A minibinder against a bacterial DUF2007 protein

The target was a bacterial DUF2007 domain-containing protein. Its binding site combined a helical surface bearing histidines and glutamates with several loops, including a long acidic tail dotted with prolines and phenylalanines.

Target sequence: MRYCPSTRIDYDDDVDECVVGGGPLVEGSAREMFEDIPEDAWVELDLVSTLTHATHIVEALDEISIPCYIEAMYSGDVKVGYTANILVPDNMFEDALEVQQSLPAPVDDDDFFIDPDNDDF

Starting binder, 68 residues: NPMSEAQREFMLNALEGNYRYEKIFYNWLQERIRESGGEERRRLERKLRRVKRMLRRLYRMIRFLRAQ

Backbone model:
């Protein structure tokens, strides 16, 4: 297992670079950044469909000092790709859930691929 | 051969999904900024610039893989 320190995403051993941030990976799990939290205190907050969605939830939780990290999950289906499981301490679950629910939900819109430097972006 | 067709399709699906949500988040941030002021607004504006840089990177990576 390897993780990206900047995004706090845990990956399988066959991943060489952070998919979201492109930075180097470190051996172990991102939960090692939180040595004060027992391994059995981590609970699943939510499973989201993209790594980018998960990173924004983690950033929001970090802004209010809730420890959190992401497990990148590959279902084995190439067309699904990675989903993301978000983990938080069990005693902060309700506060974390409120933060997660404050962020925008994914929308199925087929035509979002516009050059960010285009005036119509 | 650095990437198989299956690996390329897998990576494109992931990057396109990431791009789509990032754009939703960018639009959401713009709305939050319109409703904000002072120090909070400045913090959100810095975040918006970071998000747009990520969108540019994702856009270029997707275009690169589509051209393969």
């Amino acid at each position: 297992m390897r993780y990206c320190p900047s995004t706090r995403i845990d990956y399988d051993d066959d991943v060489d670079e952070c998919v979201v941030g492109g930075g180097p990976l470190v051996e172990g799990s991102a939960r090692e950044m939180f040595e004060d939290i027992p391994e059995d205190a981590w609970v699943e907050l939510d499973l989201v469909s993209t790594l980018t969605h998960a990173t924004h939830i983690v950033e929001a939780l970090d802004e209010i000092s809730i420890p959190c990290y992401i497990e990148a999950m590959y279902s084995g289906d190439v067309k699904v790709g990675y989903t993301a499981n978000i983990l938080v301490p069990d005693n902060m679950f309700e506060d974390a859930l409120e933060v997660q629910q404050s962020l925008p939900a994914p929308v199925d819109d087929d035509d979002f691929f516009i050059d960010p430097d285009n005036d119509d972006f | 051969n650095p990437m198989s067709e299956a690996q390329r399709e897998f990576m494109l699906n992931a990057l396109e999904g990431n791009y789509r949500y990032e754009k939703i988040f960018y639009n959401w941030l713009q709305e939050r900024i319109r409703e904000s002021g002072g120090e909070e607004r400045r913090r959100l504006e810095r975040k918006l610039r970071r998000v747009k840089r990520m969108l540019r990177r994702l856009y270029r990576m997707i275009r690169f893989l589509r051209a393969q």

All structures and binding effects described here were inferred by computation, and none was measured.

The binder met the target with two helices. On helix 1, F10 lay against target Y74, V78, G81 and Y82, while binder Y21 sat among target T52, H53, H56, P104 and P106. Both helices touched the target's tail, and helix 2 also formed salt bridges with target E59 and E63. Each step applied script-chosen substitutions to the best design so far.

After the first step, K23→R, predicted binding was worse than that of the starting design. The lysine on helix 1 had rested against target F112 and F121. Arginine kept those contacts, reached target I114 and hydrogen-bonded to the backbone of D111 and F112. The added contacts did not explain the decline, and lysine stayed.

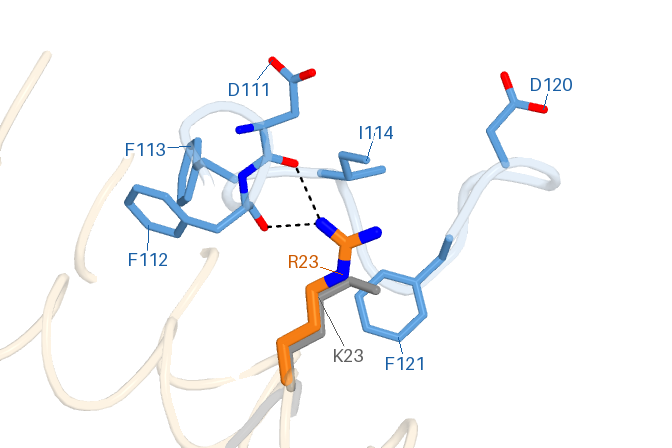
K23→R near target D111, F112, I114 and F121, with the old side chain gray, the new one orange and target residues blue. Each close-up shows one of several predicted models, with close polar atoms joined by dashes; the text counts only contacts that most of the models share.

With A14→V/N27→K, the modelled association seemed to improve. Neither helix 1 position had been in steady contact before. Valine now grazed target V19, G81 and Y82, and the longer lysine hydrogen-bonded to the backbone of F121, the target's last residue. Extra nonpolar surface or a positive charge near the acidic chain end could have helped. Both substitutions were carried forward.

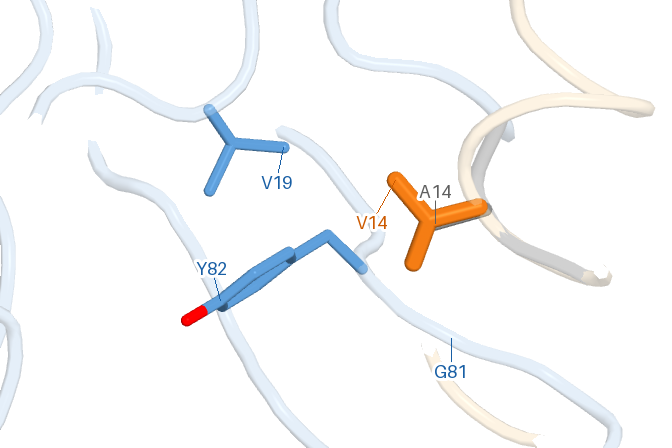
A14→V beside target V19, G81 and Y82.

Versus the best design so far, the Y21→N/R63→I variant was predicted to be a far weaker binder. No reliable bound arrangement emerged. Binder Y21 had filled the space between the target's histidines and prolines, hydrogen-bonding to H53 and the P104 backbone, while R63 on helix 2 had touched target F113. Losing the tyrosine seemed the likelier cause, though it was not isolated. The pair was dropped.

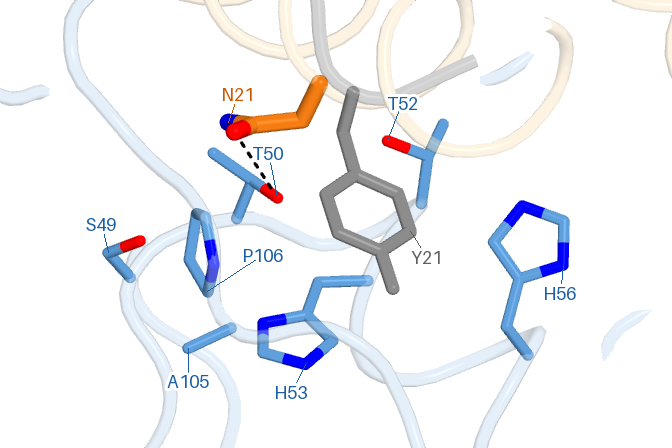
Y21→N among target T52, H53, H56 and P106.

The computed affinity with N18→Q/Y19→V/R50→Q/R56→K trailed far behind that of the best design so far. Binder Y19 had lain against target F112, F113 and P116 and bonded to the I114 backbone, but the small valine held none of these. On helix 2, Q50 lost the salt bridge to target E59, and K56 traded the one to target D117 for a bond to the F121 backbone. Binder Q18 shifted its hydrogen bond from target T52 to the backbone of target V19. The missing aromatic ring was one plausible cause among several, and nothing was kept.

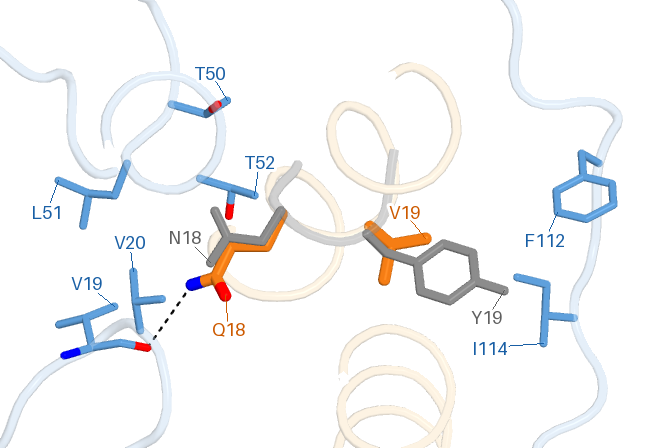
N18→Q/Y19→V with target V19, T52, F112 and I114.

The next substitution was W28→Y, and the predicted outcome was a decline in binding. Either ring on helix 1 lay against target L103 and P104. The larger tryptophan may have covered this nonpolar patch more fully, and it was retained.

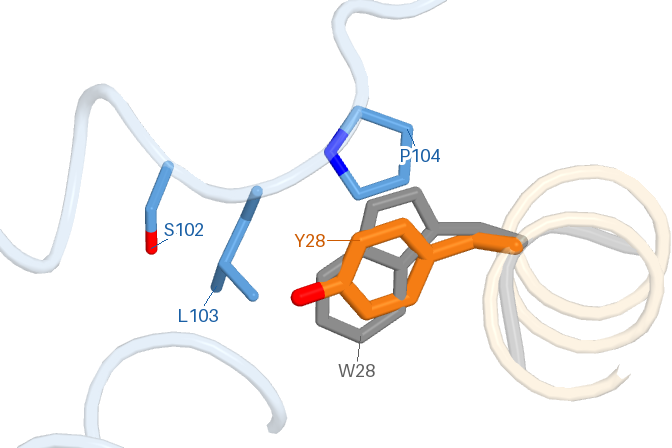
W28→Y beside target S102, L103 and P104.

Binding after N18→I/Y26→W was computed to be worse than that of the best design so far. Isoleucine touched target V20 and T52 but could not make asparagine's side-chain hydrogen bond to T52. Tryptophan, also on helix 1, met target F121 as tyrosine had, while neighbouring binder K27 lost its bond to that residue. Either lost bond could have mattered, and both substitutions were discarded.

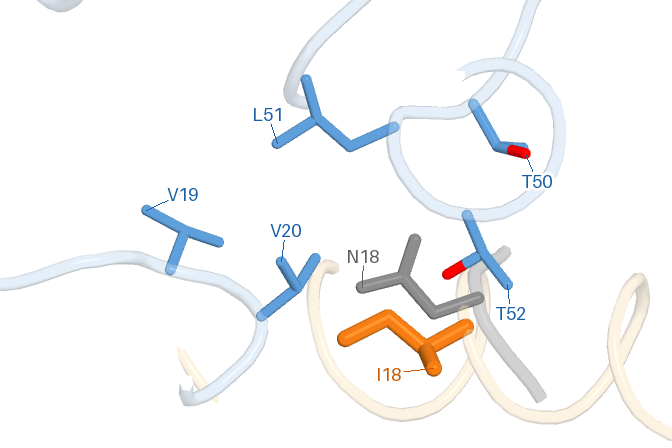
N18→I near target V20, L51 and T52.

With A6→G/E16→D/Y21→T/K27→R, all on helix 1, the predicted association deteriorated sharply. The binder could not be placed with confidence, so its new contacts were unknown. Previously A6 had brushed target V78, binder E16 had touched target F112, and binder K27 had bonded to target F121. Threonine was probably too short to replace Y21, and glycine may also have loosened the helix. None was kept.

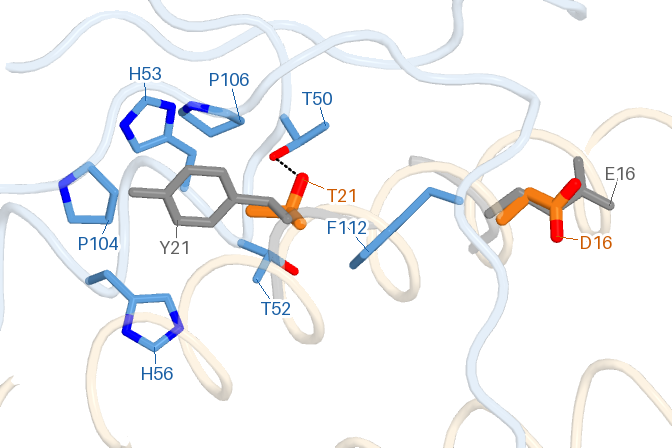
Y21→T/E16→D with target H53, H56, P104, P106 and F112.

Against the best design so far, the E9→Q/F25→I variant was probably the weaker binder, by prediction. On helix 1, glutamine only skimmed target V78, where glutamate had sat more closely. Isoleucine kept phenylalanine's partners, target H56 and P104, but binder Y21 lost its packing against P104. The F25 ring may have helped seat the tyrosine a turn away, although the two effects were not separated. Both original residues stayed.

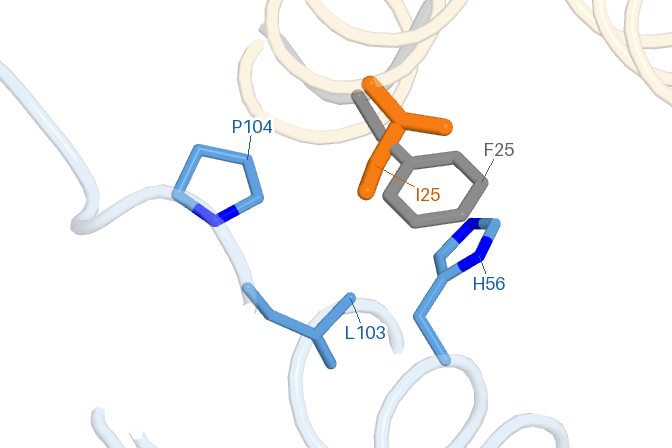
F25→I beside target H56, L103 and P104.

The affinity expected from F10→M/Y21→D/K23→T/K52→R fell far short of that of the best design so far, and no trustworthy complex was obtained. Binder F10 had occupied the patch around target Y74 and Y82, while binder K23 and, on helix 2, K52 had bonded to the tail backbone at target F112 and P116. Each variant lacking Y21 had now failed to settle on the target, which pointed to that ring without proving it responsible. The set was rejected.

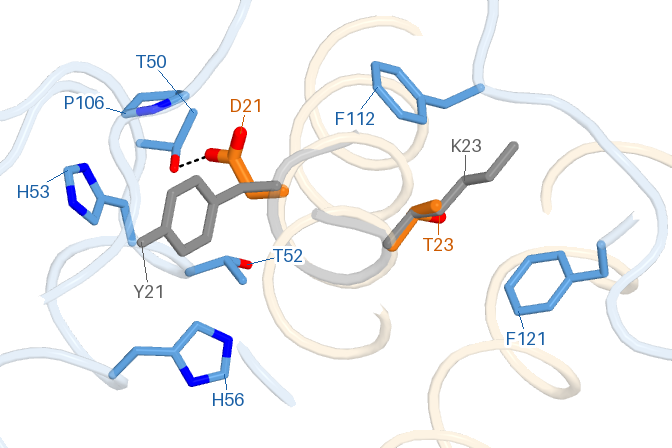
Y21→D/K23→T with target H53, H56, P106, F112 and F121.

The substitution N18→D followed, and the computed result was an improvement in binding. Asparagine had touched and hydrogen-bonded to target T52. Aspartate did too, and added bonds to the backbone of target L51 and T52. Those residues begin a helix, where exposed backbone NH groups suit a short, negatively charged side chain. That reading also fitted the earlier variants carrying the longer glutamine and the nonpolar isoleucine. Binder V14 settled against target G81 and Y82 as well, and D18 was carried forward.

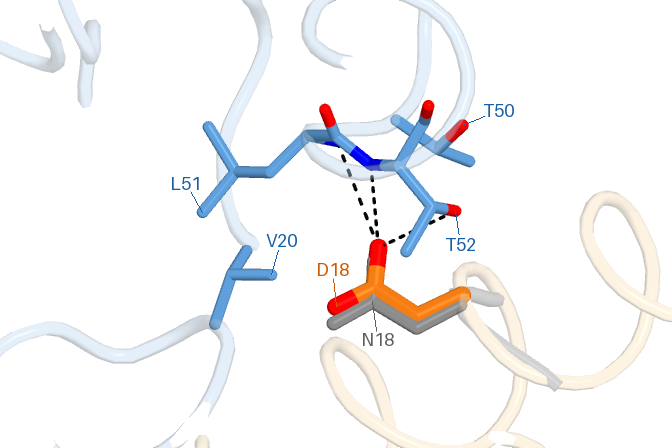
N18→D next to target T50, L51 and T52.

After E22→D, modelled binding was far worse than that of the best design so far. Both acids on helix 1 hydrogen-bonded to target H56, but binder F10 lost target G81, and binder V14 lost G81 and Y82. Reaching the histidine with a shorter side chain may have shifted the helix off that patch. Glutamate stayed.

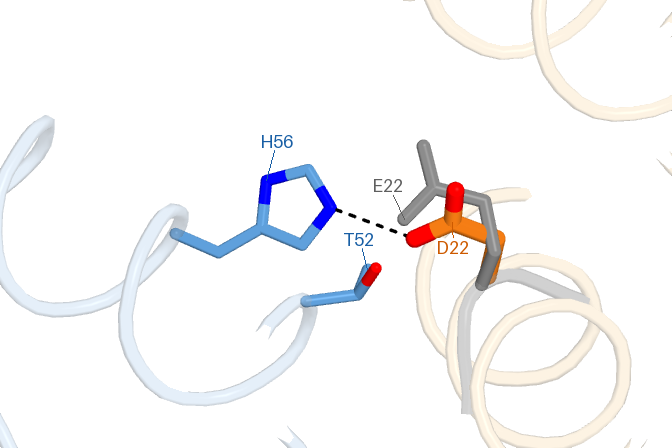
E22→D near target T52 and H56.

With Y59→I, the predicted association seemed to hold. The tyrosine on helix 2 had lain along target F113 through P116, whereas isoleucine met P116 and F121. Binder Y19 also moved its packing from target F112 and F113 to I114 and F121. The tail apparently accommodated another arrangement, but with no gain, Y59 was retained.

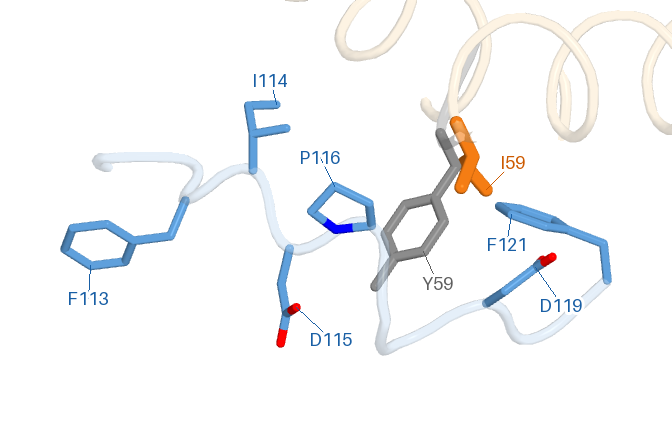
Y59→I with target F113, I114, D115, P116 and F121.

Compared with the best design so far, the I24→T variant was expected to bind about equally well. Isoleucine on helix 1 had rested on target P104, P106 and V107, and the smaller, polar threonine merely brushed P104, A105 and V107. Close packing here seemed to contribute little. The substitution was not adopted.

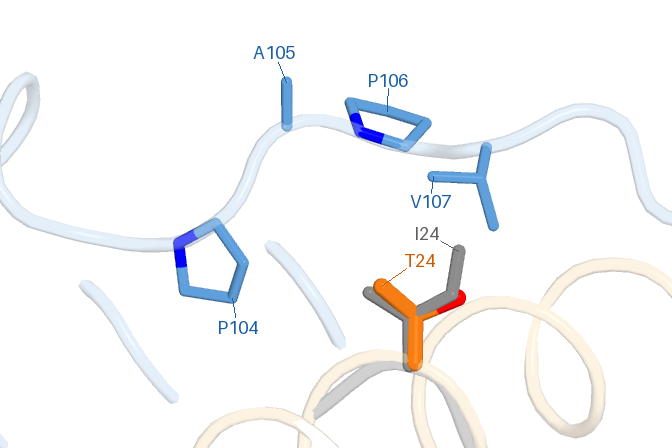
I24→T beside target P104, A105, P106 and V107.

The affinity predicted for R50→G roughly equalled that of the best design so far. Glycine removed the salt bridge from helix 2 to target E59, suggesting that this charge pair was dispensable, as surface salt bridges often are. Arginine remained in place.

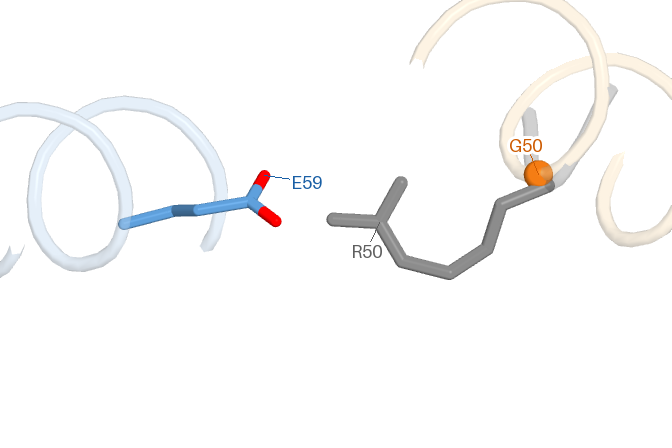
R50→G opposite target E59.

Then came R63→F, with essentially no change in computed binding. Arginine had lain against target F113, and phenylalanine made only glancing contact, so no useful ring pairing appeared. This tolerance supported the suspicion that Y21→N had driven the earlier loss alongside R63→I. Phenylalanine was not carried forward.

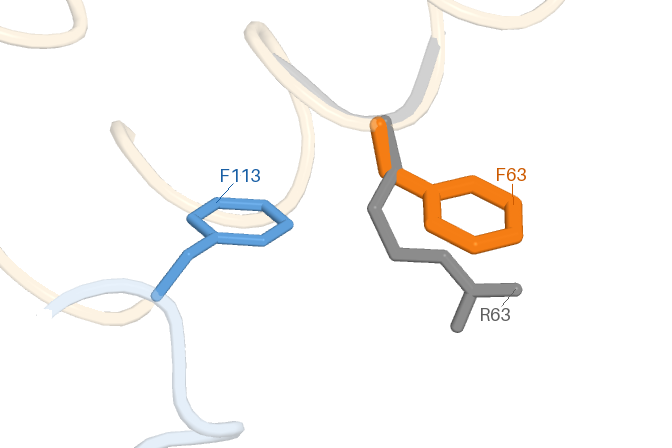
R63→F next to target F113.

Binding after V14→F was predicted to be far worse than that of the best design so far. Valine had fitted against target G81 and Y82, but the ring lay on target V19 and L51 instead. Binder D18 lost its bonds to the backbone of target L51 and T52, and binder F10 lost target G81. The position seemed to have room for alanine or valine, while a ring disturbed its neighbours. Valine stayed.

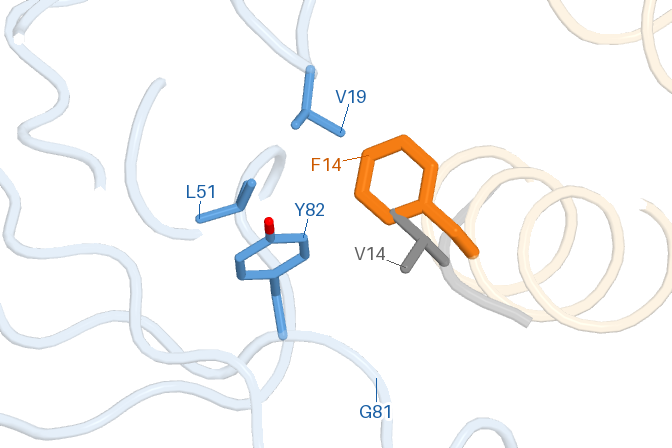
V14→F among target V19, L51, G81 and Y82.

With I24→V/R56→H/R57→W/R63→Q, the modelled association seemed to improve. Valine kept target P104 and V107 but released P106. On helix 2, histidine stayed against target P116 and replaced the salt bridge to D117 with a hydrogen bond, and glutamine still touched target F113. Tryptophan extended arginine's contact with target G21 to G22, and binder M54 reached target V20. A flat ring can lie close against glycine backbone, which may have helped, but no single substitution could be credited. All four were kept.

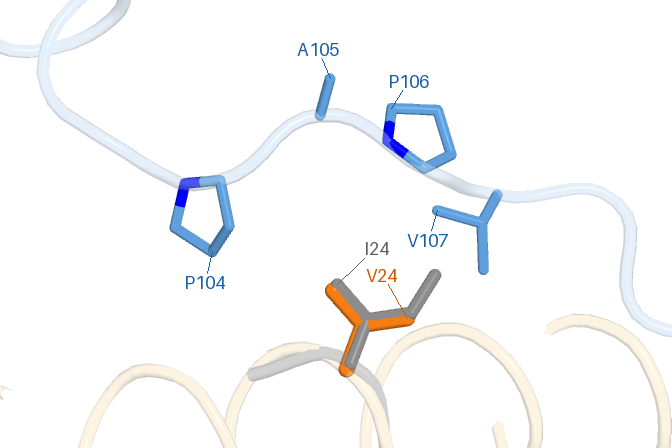
I24→V beside target P104, A105, P106 and V107.

That design was the best overall, carrying A14→V/N18→D/I24→V/N27→K/R56→H/R57→W/R63→Q. It had a confidently modelled interface and was predicted to bind far better than the start.

Final sequence: NPMSEAQREFMLNVLEGDYRYEKVFYKWLQERIRESGGEERRRLERKLRRVKRMLHWLYRMIQFLRAQ

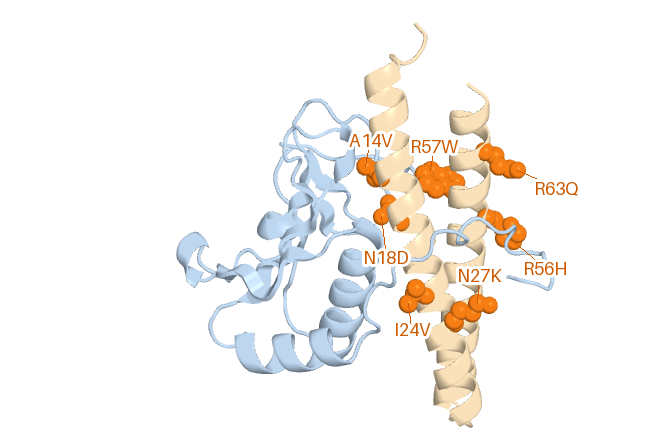
The final complex, with the target pale blue, the binder pale orange and side chains that differ from the start as orange spheres.

Taken together, the predictions favored an interface carried mainly by binder helix 1. They favored tyrosine at 21 between the target's histidines and prolines, aspartate at 18 against the backbone of target L51 and T52, and full-length glutamate at 22 for target H56. Lysine was preferred to arginine at binder position 23, and tryptophan to tyrosine at 28. Combined substitutions gave less direct support for aromatics at 19 and 25, valine at 14, lysine at 27 and tryptophan at 57. Binder positions 24, 50, 59 and 63 tolerated the single substitutions tried. The predictions argued most strongly against a bulky ring at 14, a shortened acid at 22, and combinations that removed the tyrosine at 19 or 21.